Minibinder replacements against a Fulvivirga DUF2383 protein

The target is a DUF2383 domain-containing protein from Fulvivirga, possibly just one domain of it.

Target sequence: MSSEKKAIKDVLDICHDGIKGYEQAAKDIHNEEFRTIFNRLAQQRKLFIEELKNDMRDRGAELEDTGTIKGYFHRNWLDLKAKFSEKEDTVIIDEARTGEKEALEVYEKAINSDVPRYIKDRLEQQKRLIAGAIEQLNEFEREVTAHHGSSI

Starting binder sequence: MSEEEKEELKEKAEKFAKADEKLYKRMLKNRVKDGKITKEQAEALMAEYKKKAADFKKTFLEGEKIESYEDLAQAQTAFFNNALVEIDQVPKQ

Structure prediction before any mutation:
Amino acid sequence: MSSEKKAIKDVLDICHDGIKGYEQAAKDIHNEEFRTIFNRLAQQRKLFIEELKNDMRDRGAELEDTGTIKGYFHRNWLDLKAKFSEKEDTVIIDEARTGEKEALEVYEKAINSDVPRYIKDRLEQQKRLIAGAIEQLNEFEREVTAHHGSSI
Amino acid sequence: MSEEEKEELKEKAEKFAKADEKLYKRMLKNRVKDGKITKEQAEALMAEYKKKAADFKKTFLEGEKIESYEDLAQAQTAFFNNALVEIDQVPKQ
Repeated sequence: MSSEKKAIKDVLDICHDGIKGYEQAAKDIHNEEFRTIFNRLAQQRKLFIEELKNDMRDRGAELEDTGTIKGYFHRNWLDLKAKFSEKEDTVIIDEARTGEKEALEVYEKAINSDVPRYIKDRLEQQKRLIAGAIEQLNEFEREVTAHHGSSI
Repeated sequence: MSEEEKEELKEKAEKFAKADEKLYKRMLKNRVKDGKITKEQAEALMAEYKKKAADFKKTFLEGEKIESYEDLAQAQTAFFNNALVEIDQVPKQ
């Protein structure tokens, strides 16, 4: 597999992981407000995939999207110990943040590869949105921590 | 898109906007508590956020610009991320 094809496939795989990860987080999270944001983030990851497909199609390229889940996101933060309603919201939030940090690494590696400029531009845009998601997750953790502990 | 689908998207958009506004307000409160911005700066940011959120709703949600949940999610996320960047751009005290 070429370096370009591998970089793009790694991005698609982490996006697929993110869809399932955020859908599962939305099912498990107790806080309704956080659930609403998680559902939106799952939809955002679907759009990332479609944006790449459309960009490439517009330039006569085809994107192979097998929907393969490598487990970067899904296995690291949504394993079986989190099943049912026993998982605390802090654990769900921390696992989502870990998954997003892995997504940033995959995006950075792809951006620094030999992908065409139009792909780099798209990945930079998507990477900024992933960074914004981490900021939102950081704030959710702070809210949950303040609620359980003494106010600071 | 059917009228039912448009109404469901509008409902989802309003849920996103409500959650985002509450989150933004908490982020401002925490930055005041941490001494990163003043109360006056937070109030100005919140007023500007509400104005921009109303303009966003009018332009994108009442216009025919949003055609799917994915488009809605992208537009709402981009709006909110821009608002986050603006918090860090106010002058320090």

All structures here are predictions, and each effect comes from comparing modelled interfaces rather than from measurement.

1. In the binder's first helix, Met27 lightly brushes the target's Glu135. What does changing Met27 to Asn do? The candidate ranks far lower than the parent, meaning the best design so far, here the starting one. No reliable binding pose emerges. Asn is shorter, more polar and less suited to helices, which may matter, but the faint original contact does not explain so large a drop.

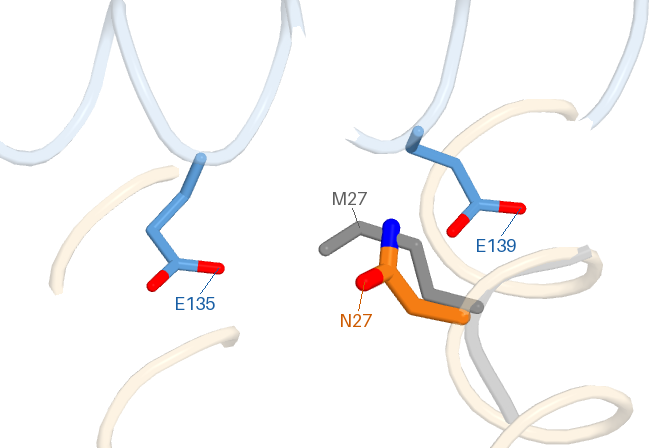
Met27 to Asn, laid onto the parent's pose near target Glu135 and Glu139, with the old side chain gray, the new one orange and target residues blue. These views use one predicted model apiece and draw its polar contacts as dashes; the discussion ignores those that don't recur across predictions.

2. Gln76, in the binder's third helix, has no steady contact with the target. How does Gln76 to Met fare? Computed binding goes down, and the parent stays. Met only grazes target Arg40, and the contacts offer no clear reason for the decline.

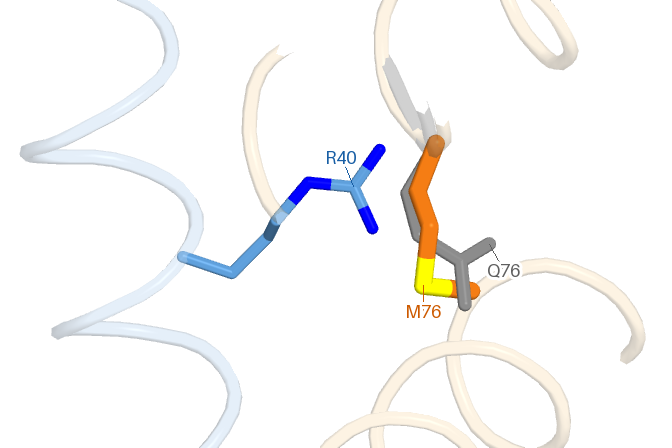
Gln76 to Met beside target Arg40, with the old binder laid onto the new pose.

3. Next door, binder Thr77 rests against target Gln44. What follows from Thr77 to Tyr? Computed binding falls steeply, so the replacement is dropped. The binder has no dependable pose, probably because a large ring cannot fit where the small Thr meets the target helix.

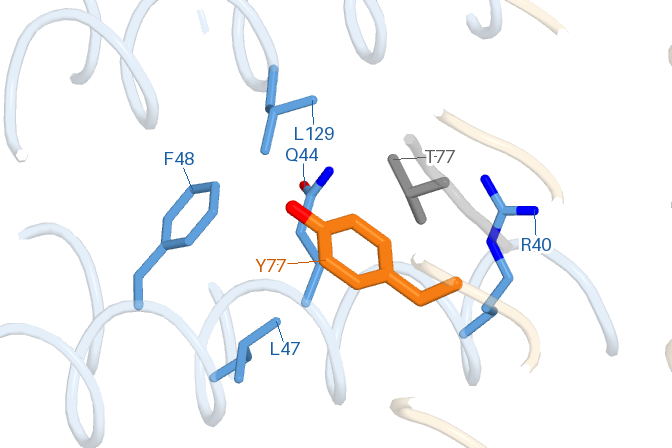
Thr77 to Tyr, with target Arg40, Gln44, Leu47, Phe48 and Leu129.

4. Phe80, also in the third helix, makes glancing contact with target Gln136. Where does Phe80 to Tyr rank? It ranks higher and becomes the parent. Tyr80 lies against target Arg40, and the pose shifts. Binder Arg26 gains contact with target Phe140, Thr77 reaches target Leu47, and Lys36 forms a salt bridge with target Glu135. Binder Phe16 and Leu23 lose their packing on target Thr36 and Gln136, respectively, and Asn30 loses its hydrogen bond to target Glu139. A ring with a polar tip may suit the Arg40 surroundings, though the benefit could lie in the whole rearrangement.

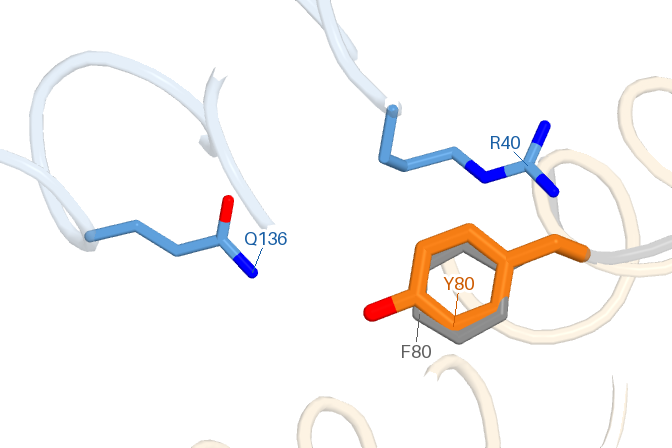
Phe80 to Tyr near target Arg40 and Gln136, with the old binder laid onto the new pose.

5. Gln74, in the third helix, just reaches target Leu47 and Glu50. What is the effect of Gln74 to Trp? Computed binding goes down, and the Tyr80 parent remains. Trp packs against both residues, and binder Gln76 gains a backbone hydrogen bond with target Arg40, but Thr77 comes away from target Gln44. The bulky ring may win its contacts at the expense of the fit nearby.

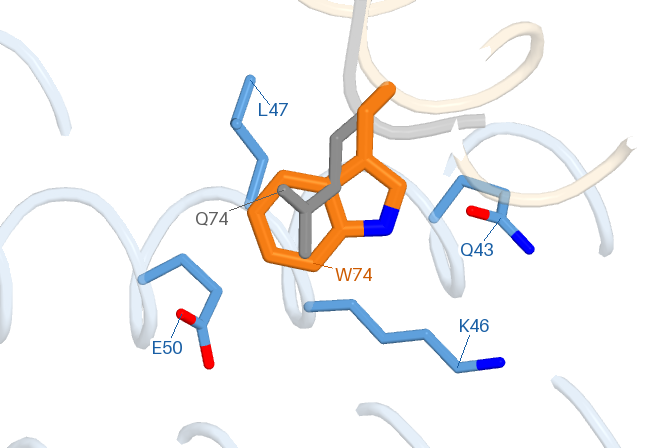
Gln74 to Trp, with target Gln43, Lys46, Leu47 and Glu50.

6. Farther along that helix, Val85 skims target Leu129. How does Val85 to Leu compare? This candidate ranks higher, and Leu85 is carried forward with Tyr80. It nestles against target Gln125, Arg128 and Leu129. Its extra reach probably lets it cover Leu129 and the nonpolar stems of the neighboring side chains.

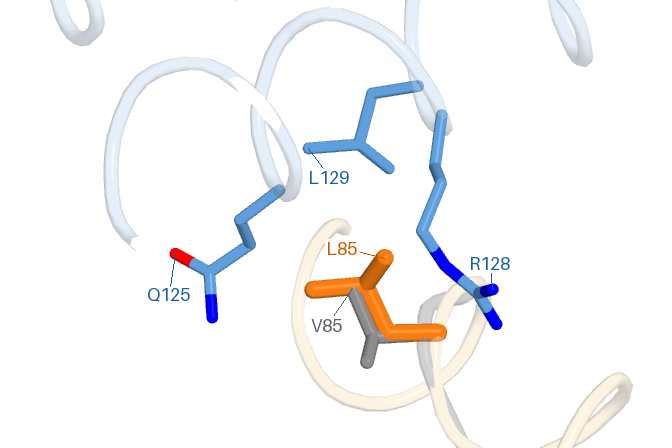
Val85 to Leu, with target Gln125, Arg128 and Leu129.

7. Binder Thr77 now hydrogen-bonds to target Arg40 and presses against Gln43, Gln44 and Leu47. What does Thr77 to Tyr do in this setting? It ranks far below the parent and is discarded. Again no trustworthy pose is found, which suggests that this closely surrounded site needs a compact side chain.

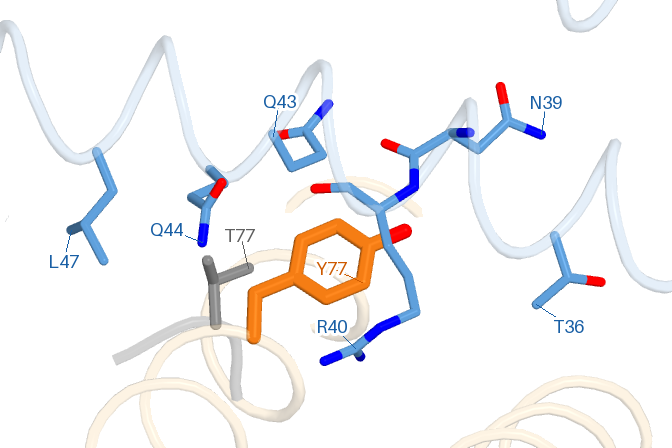
Thr77 to Tyr, with target Thr36, Asn39, Arg40, Gln43, Gln44 and Leu47.

8. Leu84, in the third helix, sits against target Leu129. What happens with Leu84 to Phe? Computed binding is about the same, so Leu stays. Phe keeps that contact and adds target Arg128 and Gly132. Binder Lys15, Leu23 and Met27 gain packing on target Thr36, Gln136 and Glu135, respectively, while Leu23 and Arg26 leave target Phe140. The gains and losses appear to cancel.

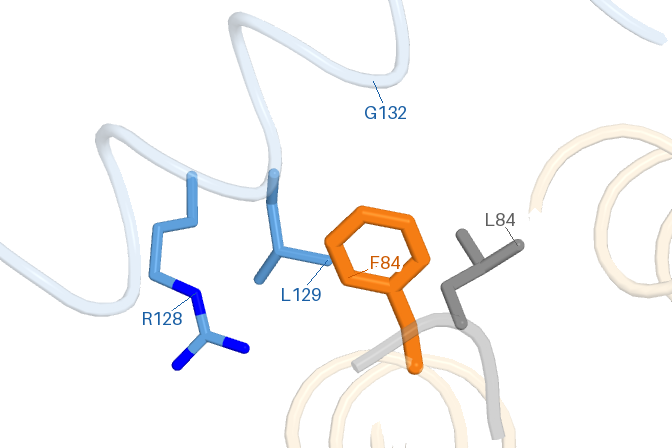
Leu84 to Phe, with target Arg128, Leu129 and Gly132.

9. In the first helix, Ala19 has a marginal contact with target Thr36. Does Ala19 to Arg change the ranking? The candidate is roughly level with the parent and is not kept. Arg finds no lasting partner on the target, so its length and charge seem to go unused.

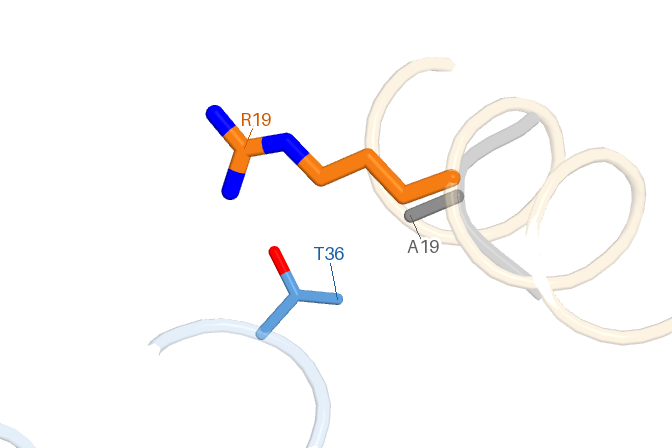
Ala19 to Arg beside target Thr36.

10. Arg26, in the first helix, forms a salt bridge with target Glu33 and leans on Phe140, while Ala73, in the third, grazes target Arg40 and Gln43. How do Arg26 to Lys and Ala73 to Thr fare together? The pair ranks lower, and neither is retained. Lys26 bridges to target Glu33 and Glu143 but no longer packs on Phe140. Thr73 meets target Gln43, and binder Gln76 gains a backbone hydrogen bond with target Arg40. Losing Arg's flat end group or adding a branched Thr to a helix could be costly, but the two effects cannot be separated.

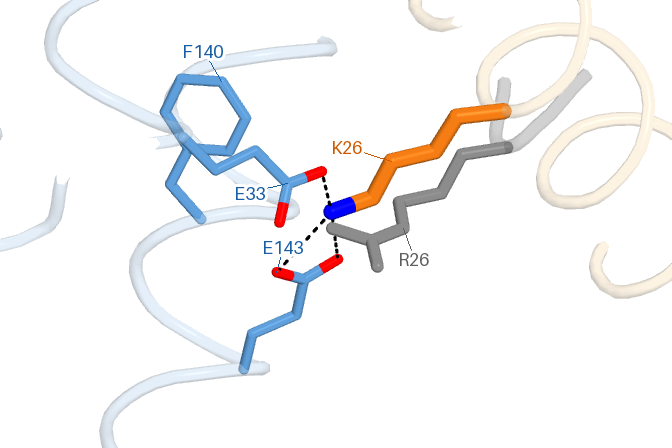
Arg26 to Lys, with target Glu33, Phe140 and Glu143.

11. Binder Ala19 and Gln76 lightly touch target Thr36 and Arg40, respectively. What comes of Ala19 to Asn with Gln76 to Tyr? Computed binding hardly moves, and the parent stands. Asn19 packs against Thr36, and Tyr76 has a backbone hydrogen bond with Arg40. Meanwhile binder Leu23 loses target Phe140 and Thr77 loses target Gln44, which may offset the new contacts.

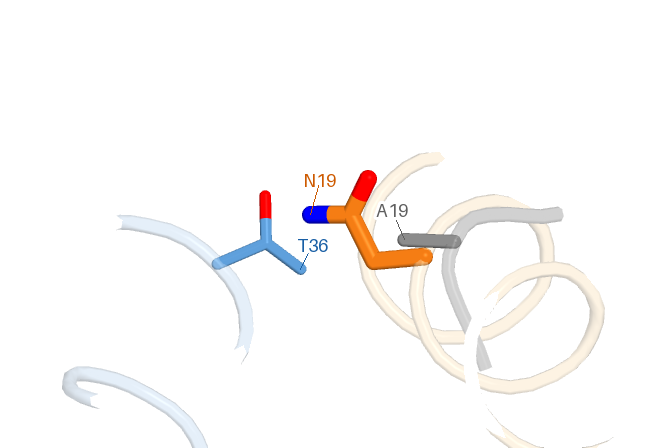
Ala19 to Asn beside target Thr36.

12. Binder Arg26 engages target Glu33 and Phe140, and Thr77 contacts target Arg40, Gln43, Gln44 and Leu47. Where does Arg26 to Val with Thr77 to Tyr rank? It comes far below the parent and is set aside. The model gives no convincing pose. Tyr77 alone has that effect on this parent, so the result says little about Val26.

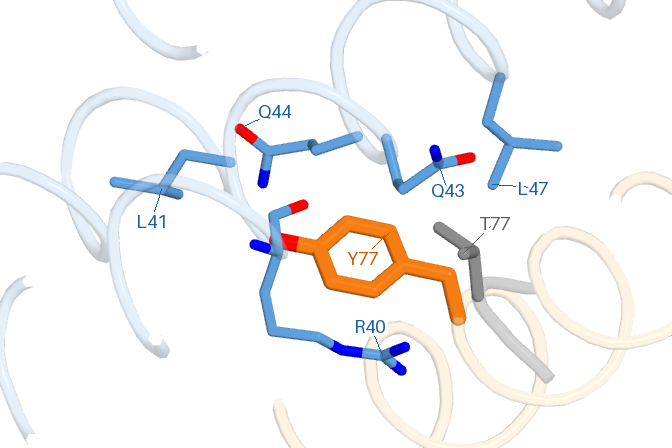
Thr77 to Tyr, with target Arg40, Leu41, Gln43, Gln44 and Leu47.

13. Asp34, in the first helix, makes a salt bridge with target Arg142 but lies near the similarly charged Glu139. What does Asp34 to Ser do? Computed binding is essentially unchanged, and Asp remains. Ser makes no consistent target contact. Removing an attraction and a repulsion together plausibly evens out.

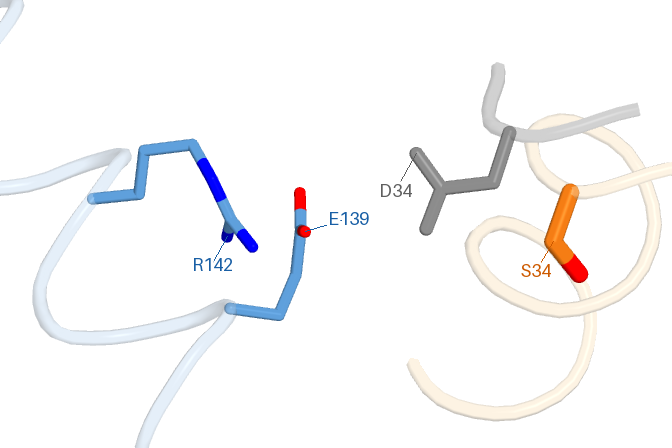
Asp34 to Ser, with target Glu139 and Arg142.

14. While Asp34 sits by target Glu139 and Arg142, Lys36, in a binder loop, forms a salt bridge with target Glu135. How does Asp34 to Ala with Lys36 to Pro compare? The candidate ranks about even with the parent, which is kept. Neither new residue holds a target contact. Binder Met27 gains target Gly132, and Leu23 loses target Phe140. The salt bridges at this edge appear dispensable, perhaps because water competes for them.

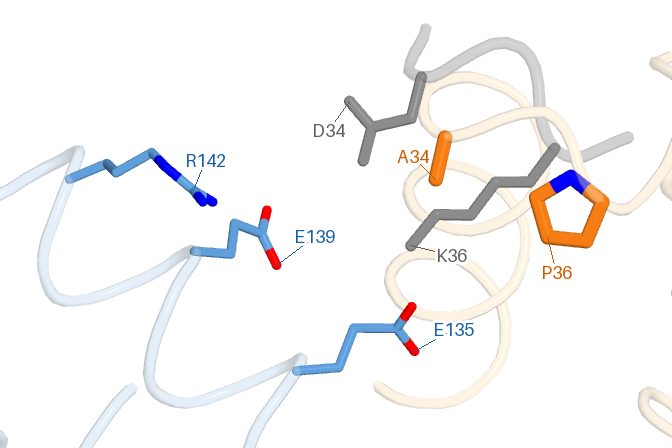
Asp34 to Ala and Lys36 to Pro, with target Glu135, Glu139 and Arg142.

15. In the first helix, Leu23 lies against target Ile37 and Phe140, and Asn30 against target Glu139. What results from Leu23 to Met with Asn30 to Arg? Computed binding goes up sharply, and both replacements are kept. Met23 spreads across target Gln136, Glu139 and Phe140. Arg30 forms a salt bridge with Glu139 and packs against it and target Arg142, despite sharing the latter's charge. Binder Lys15 gains a salt bridge with target Glu32, and Phe16 settles on target Thr36 and Asn39, although Arg26 leaves Phe140. A flexible Met and a positive charge beside Glu139 may both help, but neither is tested alone.

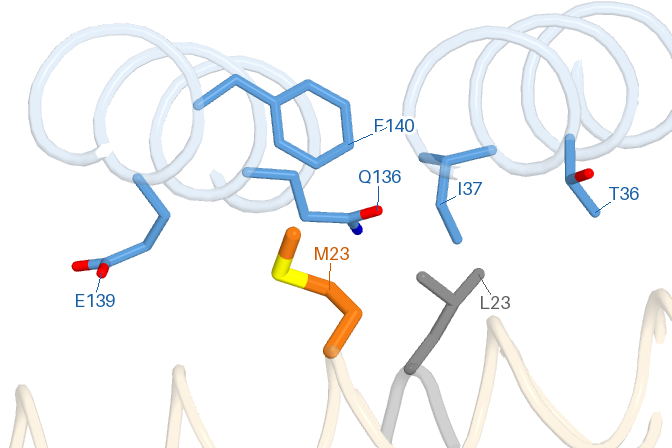
Leu23 to Met, with target Thr36, Ile37, Gln136, Glu139 and Phe140.

This last candidate is the best overall, carrying Phe80 to Tyr, Val85 to Leu, Leu23 to Met and Asn30 to Arg. It ranks far higher than the starting design, and its interface is predicted with confidence.

Final binder sequence: MSEEEKEELKEKAEKFAKADEKMYKRMLKRRVKDGKITKEQAEALMAEYKKKAADFKKTFLEGEKIESYEDLAQAQTAFYNNALLEIDQVPKQ

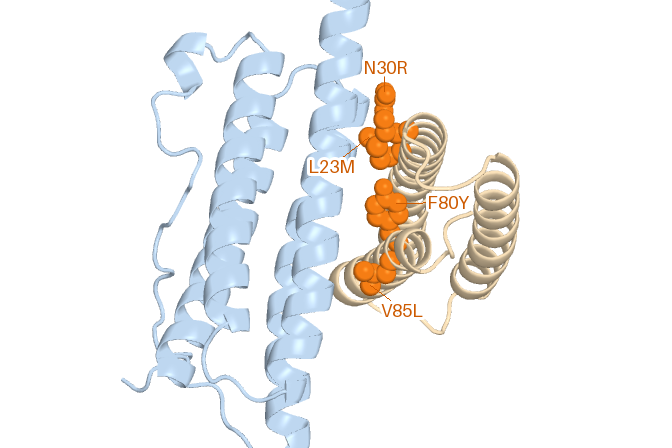
The final complex, with the target pale blue, the binder pale orange and side chains that differ from the start as orange spheres.

Against this helical target, the predictions favor a first binder helix that matches an acidic surface with positive side chains. Lys15 pairs with target Glu32, Lys22 with Glu33, Arg26 with Glu139 and Glu143, Arg30 with Glu139, and Arg31 with Glu135. Binder Asp20 supplies the opposite charge for target Arg40. Nonpolar residues lie among these charges: Phe16 and Ala19 near target Thr36, Met23 against Phe140, and Met27 along Gly132, Glu135 and Gln136. Support for Met23 and Arg30 comes only as a pair.

In the third helix, the predictions favor a compact, hydrogen-bonding Thr77 among target Arg40, Gln43, Gln44 and Leu47, an aromatic Tyr80 against Arg40, and Leu85 joining binder Leu84 on target Leu129. Binder Tyr69, Gln76 and Asn81 add hydrogen bonds to target Gln43, Arg40 and Gln44, respectively.

Binder positions 19, 34, 36 and 84 tolerate the replacements tried, without a predicted gain. The predictions argue most strongly against Tyr at 77 and Asn at 27, and also against Trp at 74, Met at 76, and Lys26 combined with Thr73.